The target is a PAAR domain-containing protein from Oxalobacteraceae, possibly one domain of a longer chain. The binding site spreads over a helix, several strands and neighboring loops.

Target sequence: MMYNGVEVTHPDAIRAIEESQRIAALPIISSHSLVTLGSLTKRGGVVHTATSRTTTSDGIEFALVGDEVRYANGEIAYITSGAGFAMTTKGKSYAIEGSHVSNGDVIEKSRHSKHAVIDIREGMPPVPGFLQEGYEPTATQKA

The starting design is a 74-residue minibinder that meets this site mainly through a long loop and its third helix.

Starting sequence: MKRYMRSLGLTDEEYKYFLKLYKKMKKNGLLPPNRDFKDIEIDEDDDDIPFNRQMIPYIPIFIDILEKKKKKNQ

Predicted starting complex, target first:
């Protein structure tokens, strides 16, 4: 099969590409951008740390569950939910739009909302741990 | 990703080969066409890459390549 201008002949590679294409055609239920340093919460908090060691193309680092949110009044809170099994690094889920904060706040808007996005699609199984506070990665992902 | 691949039984050397192959595929545009892969830059000095569930269908391909490499080296 031809894929991105490259001939692909390995049966397992063809199967993986075909499955990816089938999934990409499913209707999107919701979309959740990965959250970066500087992203905003509903109550006016700002994501203050980002510890994933991965960045946007502009060099702005993505945040994880456990990263800090800070407020003008000096309050410090922590991100408590994220993408769950959909995307992890360093034993933690990535923070996304809709992530809970330990003080009851919610991350509302990623600073970079266009390109690093988790799509929830009709017909796919639920993502384990998606926007669930206290989620620990599964046995296949446990530390 | 490193932790995930270790849970599947890969050694550190096997993961190092996987990482090399992953970076080559990313550079040549051969990774899955999804928004998560194109717009995330990895620290070049980090010995790990993010786990992304969309990589799971590709993992058997990497394992098959590694097993063939081990058999050839024996």
């Amino acid at each position: 099969m031809m894929y991105n201008g490259v001939e692909v002949t390995h049966p397992d590679a063809i199967r993986a590409i075909e499955e990816s294409q089938r999934i990409a055609a499913l209707p999107i239920i919701s979309s959740h951008s990965l959250v970066t340093l500087g992203s905003l919460t509903k109550r006016g908090g700002v994501v203050h740390t980002a510890t994933s060691r991965t960045t946007t193309s502009d060099g702005i680092e993505f945040a994880l569950v456990g990263d800090e949110v800070r407020y003008a009044n000096g309050e410090i809170a922590y991100i408590t939910s994220g993408a769950g099994f959909a995307m992890t690094t360093k034993g933690k889920s990535y923070a996304i739009e809709g992530s809970h904060v330990s003080n009851g706040d919610v991350i509302e808007k990623s600073r970079h909302s266009k390109h690093a996005v988790i799509d929830i699609r009709e017909g796919m199984p639920p993502v384990p741990g998606f926007l669930q506070e206290g989620y620990e990665p599964t046995a296949t992902q446990k530390a | 990703m490193k932790r995930y691949m270790r849970s599947l039984g890969l050694t550190d050397e096997e993961y190092k080969y996987f990482l090399k192959l992953y970076k080559k595929m990313k550079k040549n545009g051969l990774l899955p066409p999804n928004r998560d892969f194109k717009d995330i830059e990895i620290d070049e000095d980090d010995d790990d890459i993010p786990f992304n569930r969309q990589m799971i269908p590709y993992i058997p391909i990497f394992i098959d390549i590694l097993e063939k490499k081990k058999k050839k080296n024996q």

All structures and outcomes here are computed predictions, not assay measurements. Each candidate makes changes to the best binder so far, called the reference, and is compared with it.

## Candidate 1

What do Y4V, in the first helix, and P60A and D64Q, in the third, do together? They are predicted to be helpful, and this candidate becomes the reference.

The binder's Asp64 only grazes the target's His10, whereas the longer, neutral Gln64 hydrogen-bonds to the backbone of target Glu7, Thr9 and His10 and packs against Val8 and His10. Binder Ala60 gains contact with target Ala13, and removing proline may steady the helix. Position 4 makes no lasting contact either way. The credit cannot be divided.

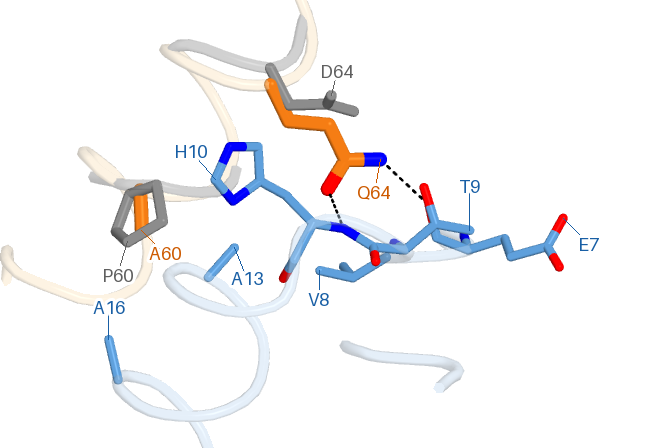
D64Q and P60A near target Glu7 to His10 and Ala13, with the old binder laid onto the new pose, old side chains gray, new ones orange and target residues blue. These views use one predicted model apiece and draw its polar contacts as dashes; the discussion ignores those that don't recur across predictions.

## Candidate 2

How do E41L in the loop and P57L in the third helix fare? The pair is predicted to be very harmful, leaving no reliable pose.

In the reference, binder Glu41 pairs backbones with target Thr55, and binder Pro57 rests against target Ile17 and Ser20. Leucine could keep that backbone bond, so the lost charge or the extra bulk at position 57 may be responsible.

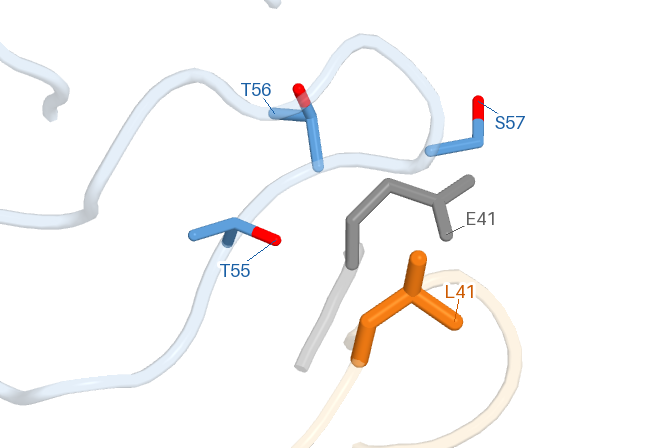
E41L beside target Thr55, Thr56 and Ser57.

## Candidate 3

What happens with E41Y, D46I and Q64W? The set is predicted to be strongly harmful, and the binder finds no convincing placement.

Isoleucine cannot form the salt bridges that binder Asp46 makes with target Arg53 and Lys90. Tryptophan is unlikely to reproduce binder Gln64's hydrogen bonds, and tyrosine adds bulk where binder position 41 meets target Thr55. Any of these could contribute.

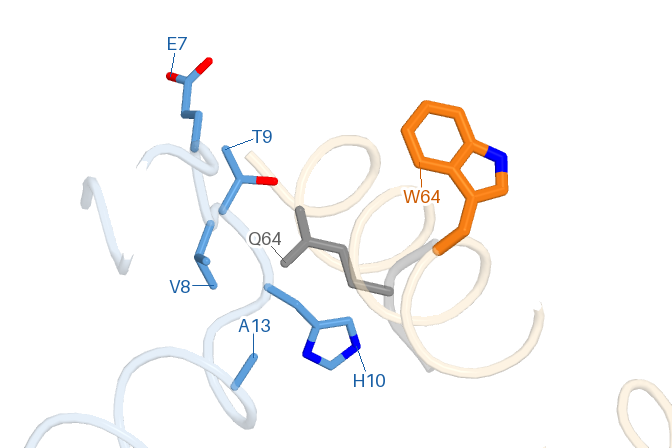
Q64W near target Glu7 to His10, with the variant laid onto the earlier design's pose.

## Candidate 4

How does the loop respond to D45Y and F51L? The changes are predicted to be severely harmful, with no dependable pose.

Binder Phe51 packs against target Phe85 and pairs backbones with Thr88, and leucine may be a poor substitute for its flat ring. Binder Asp45 only brushes target Arg53, though tyrosine removes a negative charge near that positive side chain.

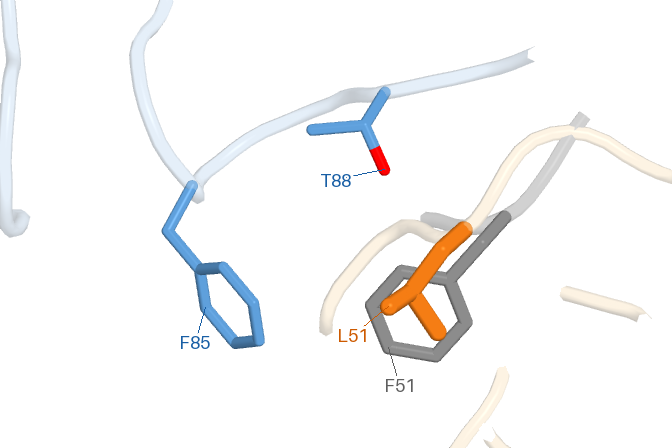
F51L beside target Phe85 and Thr88.

## Candidate 5

What comes of L8E, L31I and Q64L? Together they are predicted to be very harmful, and the pose becomes uncertain.

Binder Leu8 and Leu31 hardly touch the target. The clearest cost is at binder position 64, where leucine lacks the amide that bonds to the target backbone, although effects on the binder's own fold remain possible.

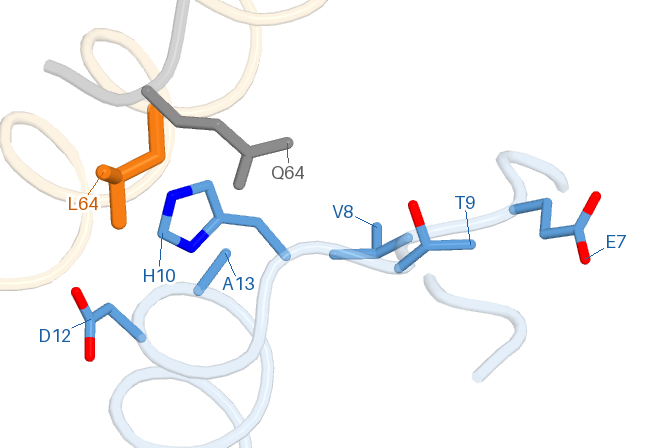
Q64L near target Glu7 to His10, Asp12 and Ala13.

## Candidate 6

What about D36A in the loop and R53M in the third helix? This pair is predicted to be highly helpful and gives the new reference.

Binder Asp36 only skims the target, including the like-charged Asp119. Ala36 instead packs against target Met87 and pairs backbones with Val117. Binder Met53 keeps arginine's backbone bond to target Ala86 and adds packing against Phe85, Ala86 and Val127. Both changes plausibly help by removing charge from nonpolar surroundings, but neither is tested alone.

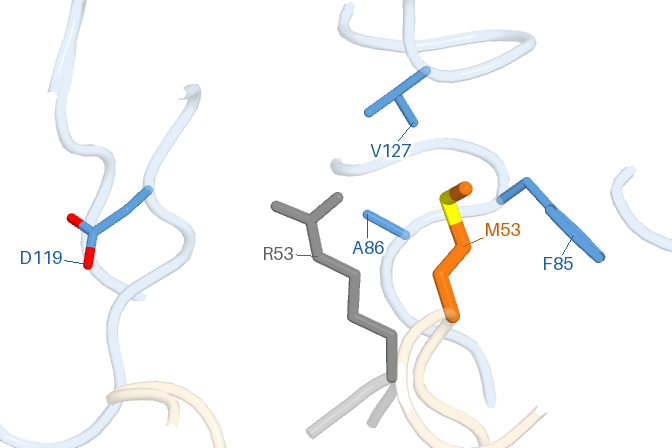
R53M among target Phe85, Ala86, Asp119 and Val127.

## Candidate 7

How do L8N, D39A and Y58V turn out? They are predicted to be harmful.

Binder Asp39 hydrogen-bonds to target Ser57 and His115 and packs against Thr56. Ala39 loses those bonds and simply rests against target His115 and Ala116. Binder Val58 barely reaches target Ala16, which tyrosine packs against, and position 8 stays peripheral. Shorter side chains seem to give up useful contacts here.

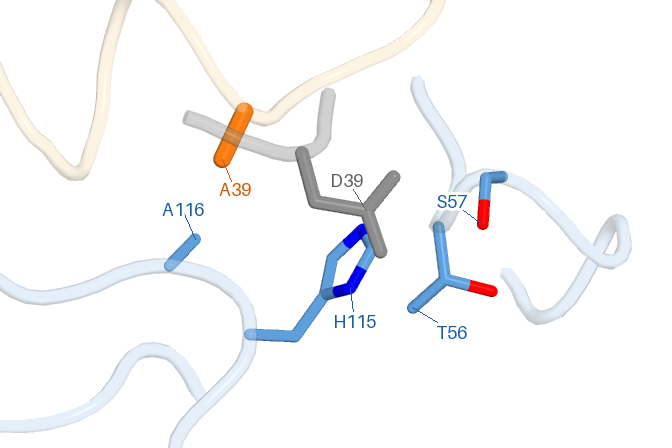
D39A near target Thr56, Ser57, His115 and Ala116.

## Candidate 8

What if D39A comes with I40M and D46E, all in the loop? The prediction is that this is very harmful.

Binder Ala39 again loses the hydrogen bonds. Binder Met40 keeps isoleucine's contacts with target Thr54, Phe62 and Tyr94 and adds Met87, while binder Glu46 preserves the salt bridges to target Arg53 and Lys90. Position 39 is the obvious suspect, but the contacts do not fully explain so large a drop.

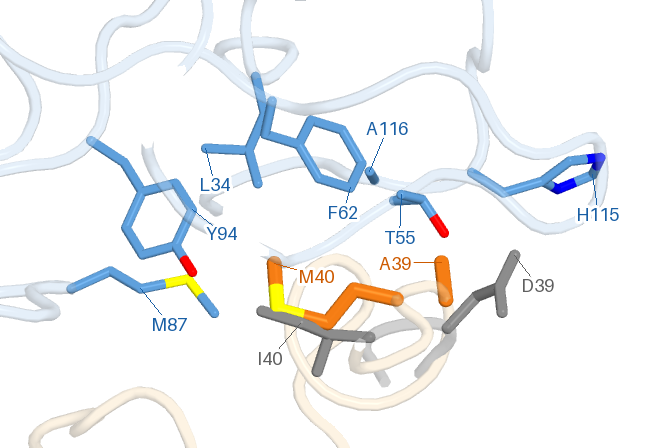
D39A and I40M near target Phe62, Met87, Tyr94, His115 and Ala116.

## Candidate 9

How do D39A and Y58V fare without L8N? The pair is also predicted to be harmful.

Binder Ala39 packs only against target Ala116, and binder Val58 loses steady contact. The pose shifts, separating binder Gly29 from target Asn4 and binder Leu30 from target Tyr3 and Val6. L8N is therefore not needed for the setback in candidate 7.

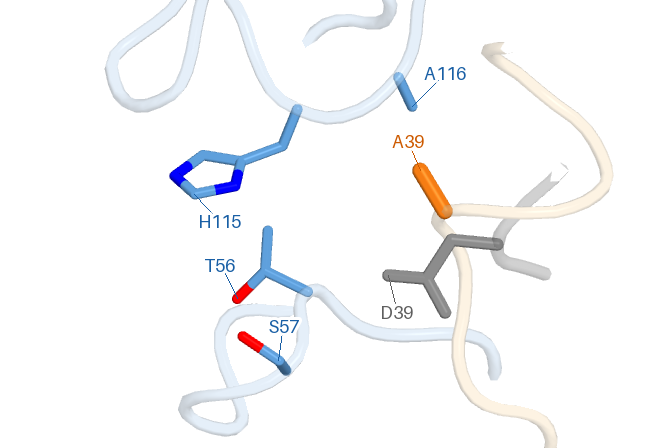
D39A beside target Thr56, Ser57, His115 and Ala116.

## Candidate 10

What follows from E41P, P50F and Q64H? They are predicted to be strongly harmful, and no trustworthy pose emerges.

Proline has no backbone NH, which could disrupt the pairing of binder position 41 with target Thr55. Phenylalanine may be too large where binder Pro50 fits against target Thr54 and Tyr94. Binder Gln64 only grazes target Asp12 in this reference, so its replacement is harder to interpret.

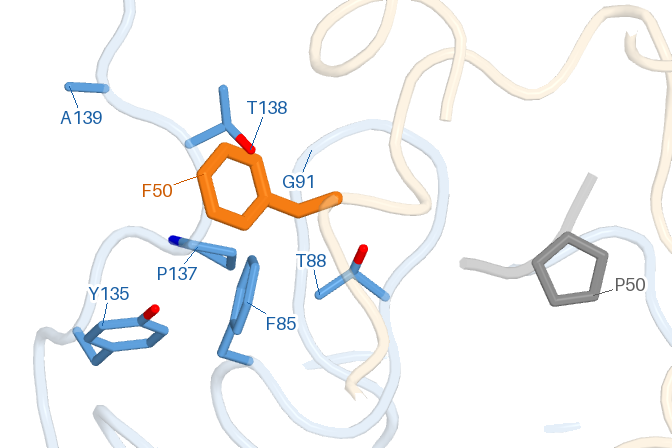
P50F near target Phe85, Thr88, Gly91 and Tyr135, with the variant laid onto the earlier design's pose.

## Candidate 11

What is the effect of the chemically conservative K38R, D39E and F51Y? The combination is predicted to be very harmful.

Binder Arg38 loses lysine's hydrogen bond to the backbone of target Lys114. Binder Glu39 keeps its charge but not the bonds to target Ser57 and His115, suggesting that aspartate's length matters. Binder Tyr51 retains phenylalanine's contacts with target Phe85 and Thr88.

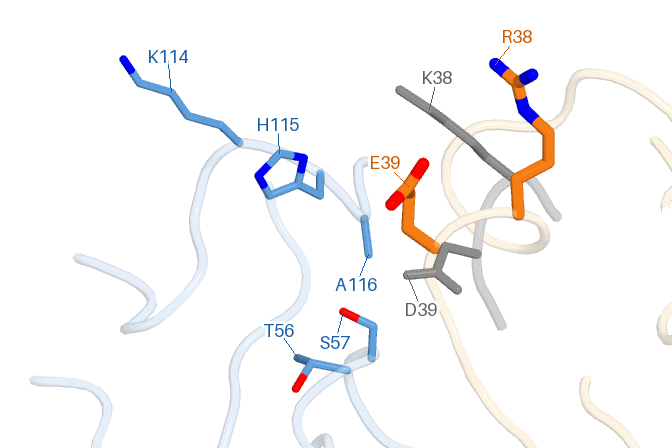
D39E and K38R near target Ser57, Lys114 and His115.

## Candidate 12

Where do the loop changes L30Q and I40M lead? They are predicted to be harmful.

Binder Leu30 packs against target Tyr3 and Val6, whereas polar Gln30 merely brushes Asn4, and the neighboring binder residues lose their backbone bonds to the target. Binder Met40 again adds target Met87 to its contacts. Losing a hydrophobic anchor at position 30 is a likely cost, though methionine may contribute.

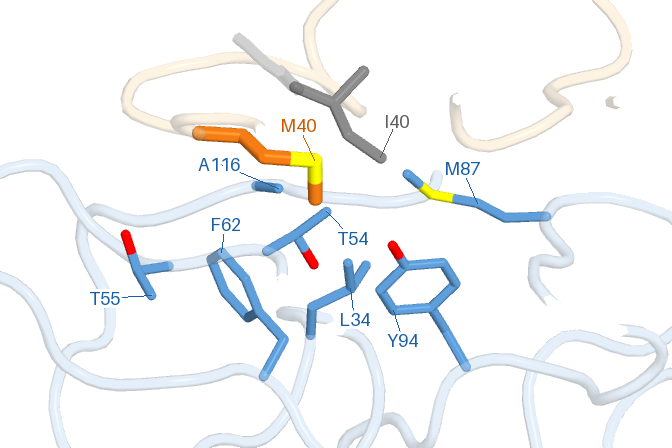
I40M among target Thr54, Phe62, Met87 and Tyr94.

## Candidate 13

And R35G with I40V? This pair is predicted to be harmful.

Binder Arg35 forms a salt bridge with target Asp119, hydrogen-bonds to Ser31, and both packs and pairs backbones with Val117. Glycine gives all this up and probably loosens the loop, since binder Ala36 also loses its hold. The smaller binder Val40 keeps target Thr54 and Phe62 but trades Tyr94 for Met87.

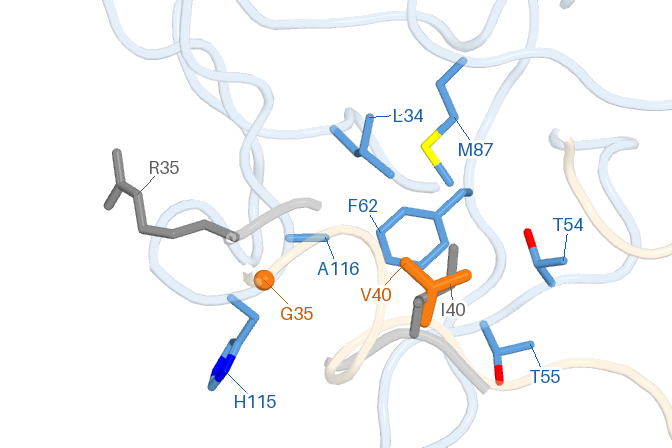
I40V and R35G near target Thr54, Phe62, Met87, His115 and Ala116.

## Candidate 14

What do G29E and D45Q do to the loop? A harmful effect is predicted.

Binder Glu29 keeps glycine's backbone bond to target Asn4, and binder Gln45, like aspartate, barely meets target Arg53. Elsewhere, binder Ile40 loses target Tyr94. The contacts explain little, although glycine's flexibility or aspartate's charge may matter.

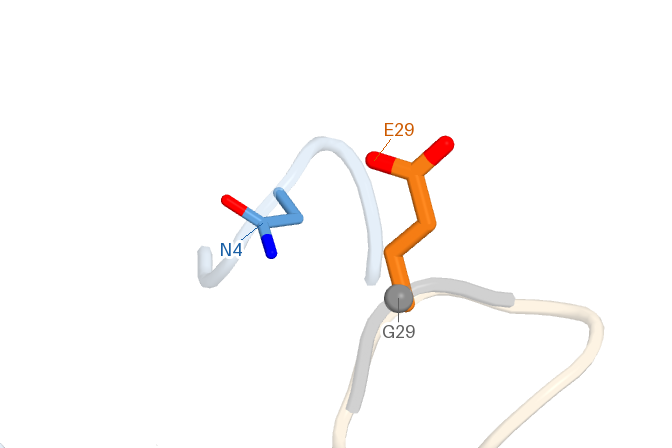
G29E beside target Asn4.

## Candidate 15

How do I42M, D48N and N52S play out? The three are predicted to be severely harmful.

Binder Asp48 packs against target Lys90 and bonds to its backbone, but neutral Asn48 hardly touches it. Binder Ser52 loses asparagine's bond to the backbone of target Ala86, perhaps for lack of reach. Position 42 stays marginal, yet neighboring binder Asp43 loses its backbone pairing with target Arg53, suggesting a wider disturbance.

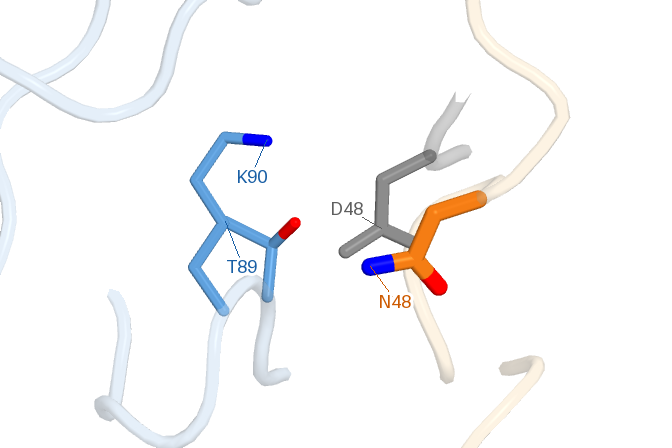
D48N beside target Thr89 and Lys90.

## Candidate 16

What results from L8N, D46E and I65E? They are predicted to be helpful, and the candidate takes over as the reference.

Binder Ile65 has no steady contact, whereas Glu65 packs against target His10 and hydrogen-bonds to it. Binder Glu46 keeps the salt bridges to target Arg53 and Lys90, while binder Asp45 gains one with Arg53 and binder Asp48 one with Lys90. Position 8 remains out of steady contact. Better polar pairing may explain the gain, though no change is isolated.

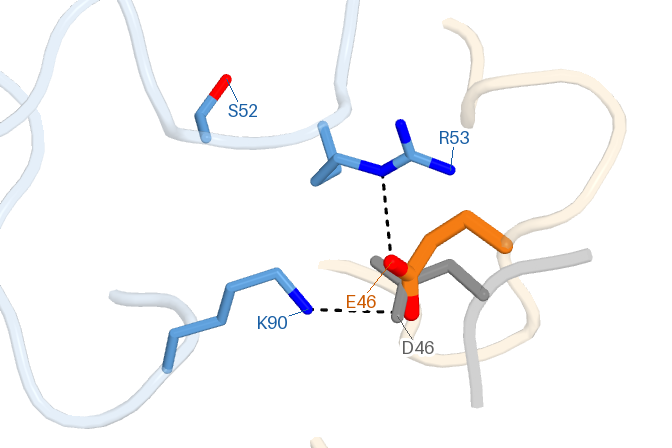
D46E near target Ser52, Arg53 and Lys90.

## Candidate 17

How does the binder take K38E and I61V? The pair is predicted to be very harmful, with no credible pose.

Binder Lys38 pairs backbones with target Ala116, which glutamate could also do, but the change reverses a charge in an already acidic binder loop. Binder Ile61 packs against target Asp12 and Ala13, and valine may fall short of them. Neither explanation is certain.

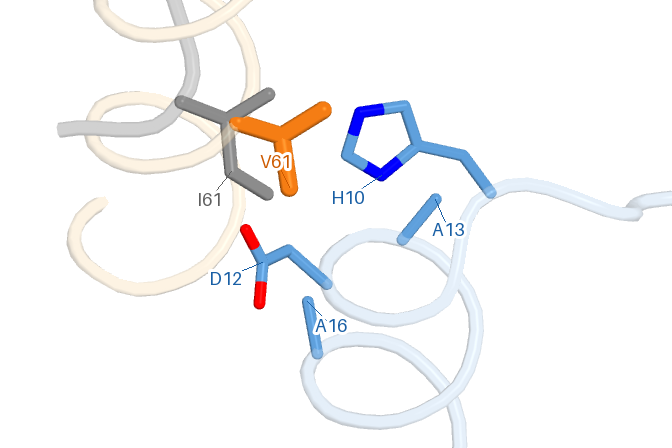
I61V near target His10, Asp12, Ala13 and Ala16.

## Candidate 18

What happens with D39A and D43P in the loop and K72A in the third helix? They are predicted to be harmful.

Binder Ala39 forfeits the hydrogen bonds to target Ser57. Binder Pro43 still packs against target Arg53 but loses aspartate's salt bridge and backbone pairing. That seems to outweigh any relief from removing a negative charge near target Glu61. Binder position 72 makes no steady contact before or after.

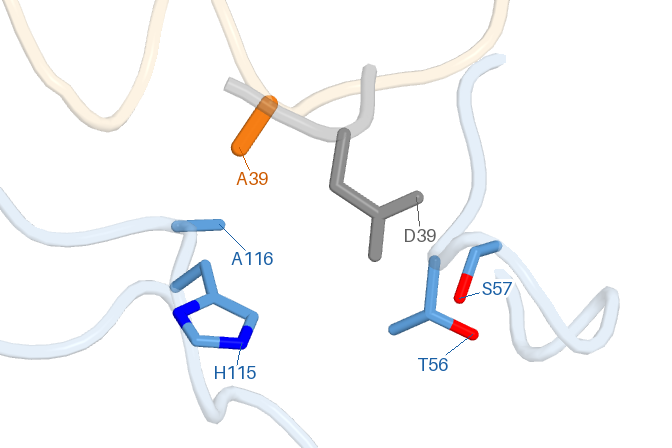
D39A near target Thr56, Ser57, His115 and Ala116.

## The resulting design

Candidate 16 is the overall best, and its confidently modelled interface is predicted to be a large improvement on the start. It carries Y4V, P60A and D64Q, then D36A and R53M, then L8N, D46E and I65E.

Final sequence: MKRVMRSNGLTDEEYKYFLKLYKKMKKNGLLPPNRAFKDIEIDEDEDDIPFNMQMIPYIAIFIQELEKKKKKNQ

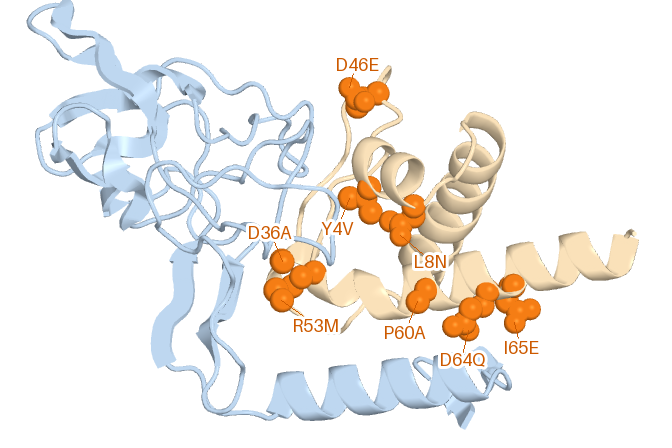
The whole final complex, with the target pale blue, the binder pale orange and side chains that differ from the start as orange spheres.

## What this target wants

Because the changes come in groups, the preference at any one position is an inference. The predictions favor a binder loop that pairs backbones with target Arg53, Thr55, Thr88, Ala116 and Val117. Along it, they favor Arg35 facing target Asp119, the short Asp39 bonding to target Ser57, and acidic residues at binder positions 43, 45, 46 and 48 facing target Arg53 and Lys90.

They also favor nonpolar side chains of suitable size: binder Leu30 on target Tyr3 and Val6, Ala36 on Met87, Ile40 on Phe62 and Tyr94, Pro50 on Met87 and Tyr94, and Phe51 and Met53 on Phe85. Against the target helix, binder Tyr58 and Ile61 provide packing, while polar Glu65 meets target His10.

The predictions argue against shortening or lengthening binder Asp39, stripping charge from the loop's acidic stretch or Arg35, placing proline where backbones pair, and putting bulky hydrophobic residues at binder positions 41 or 64.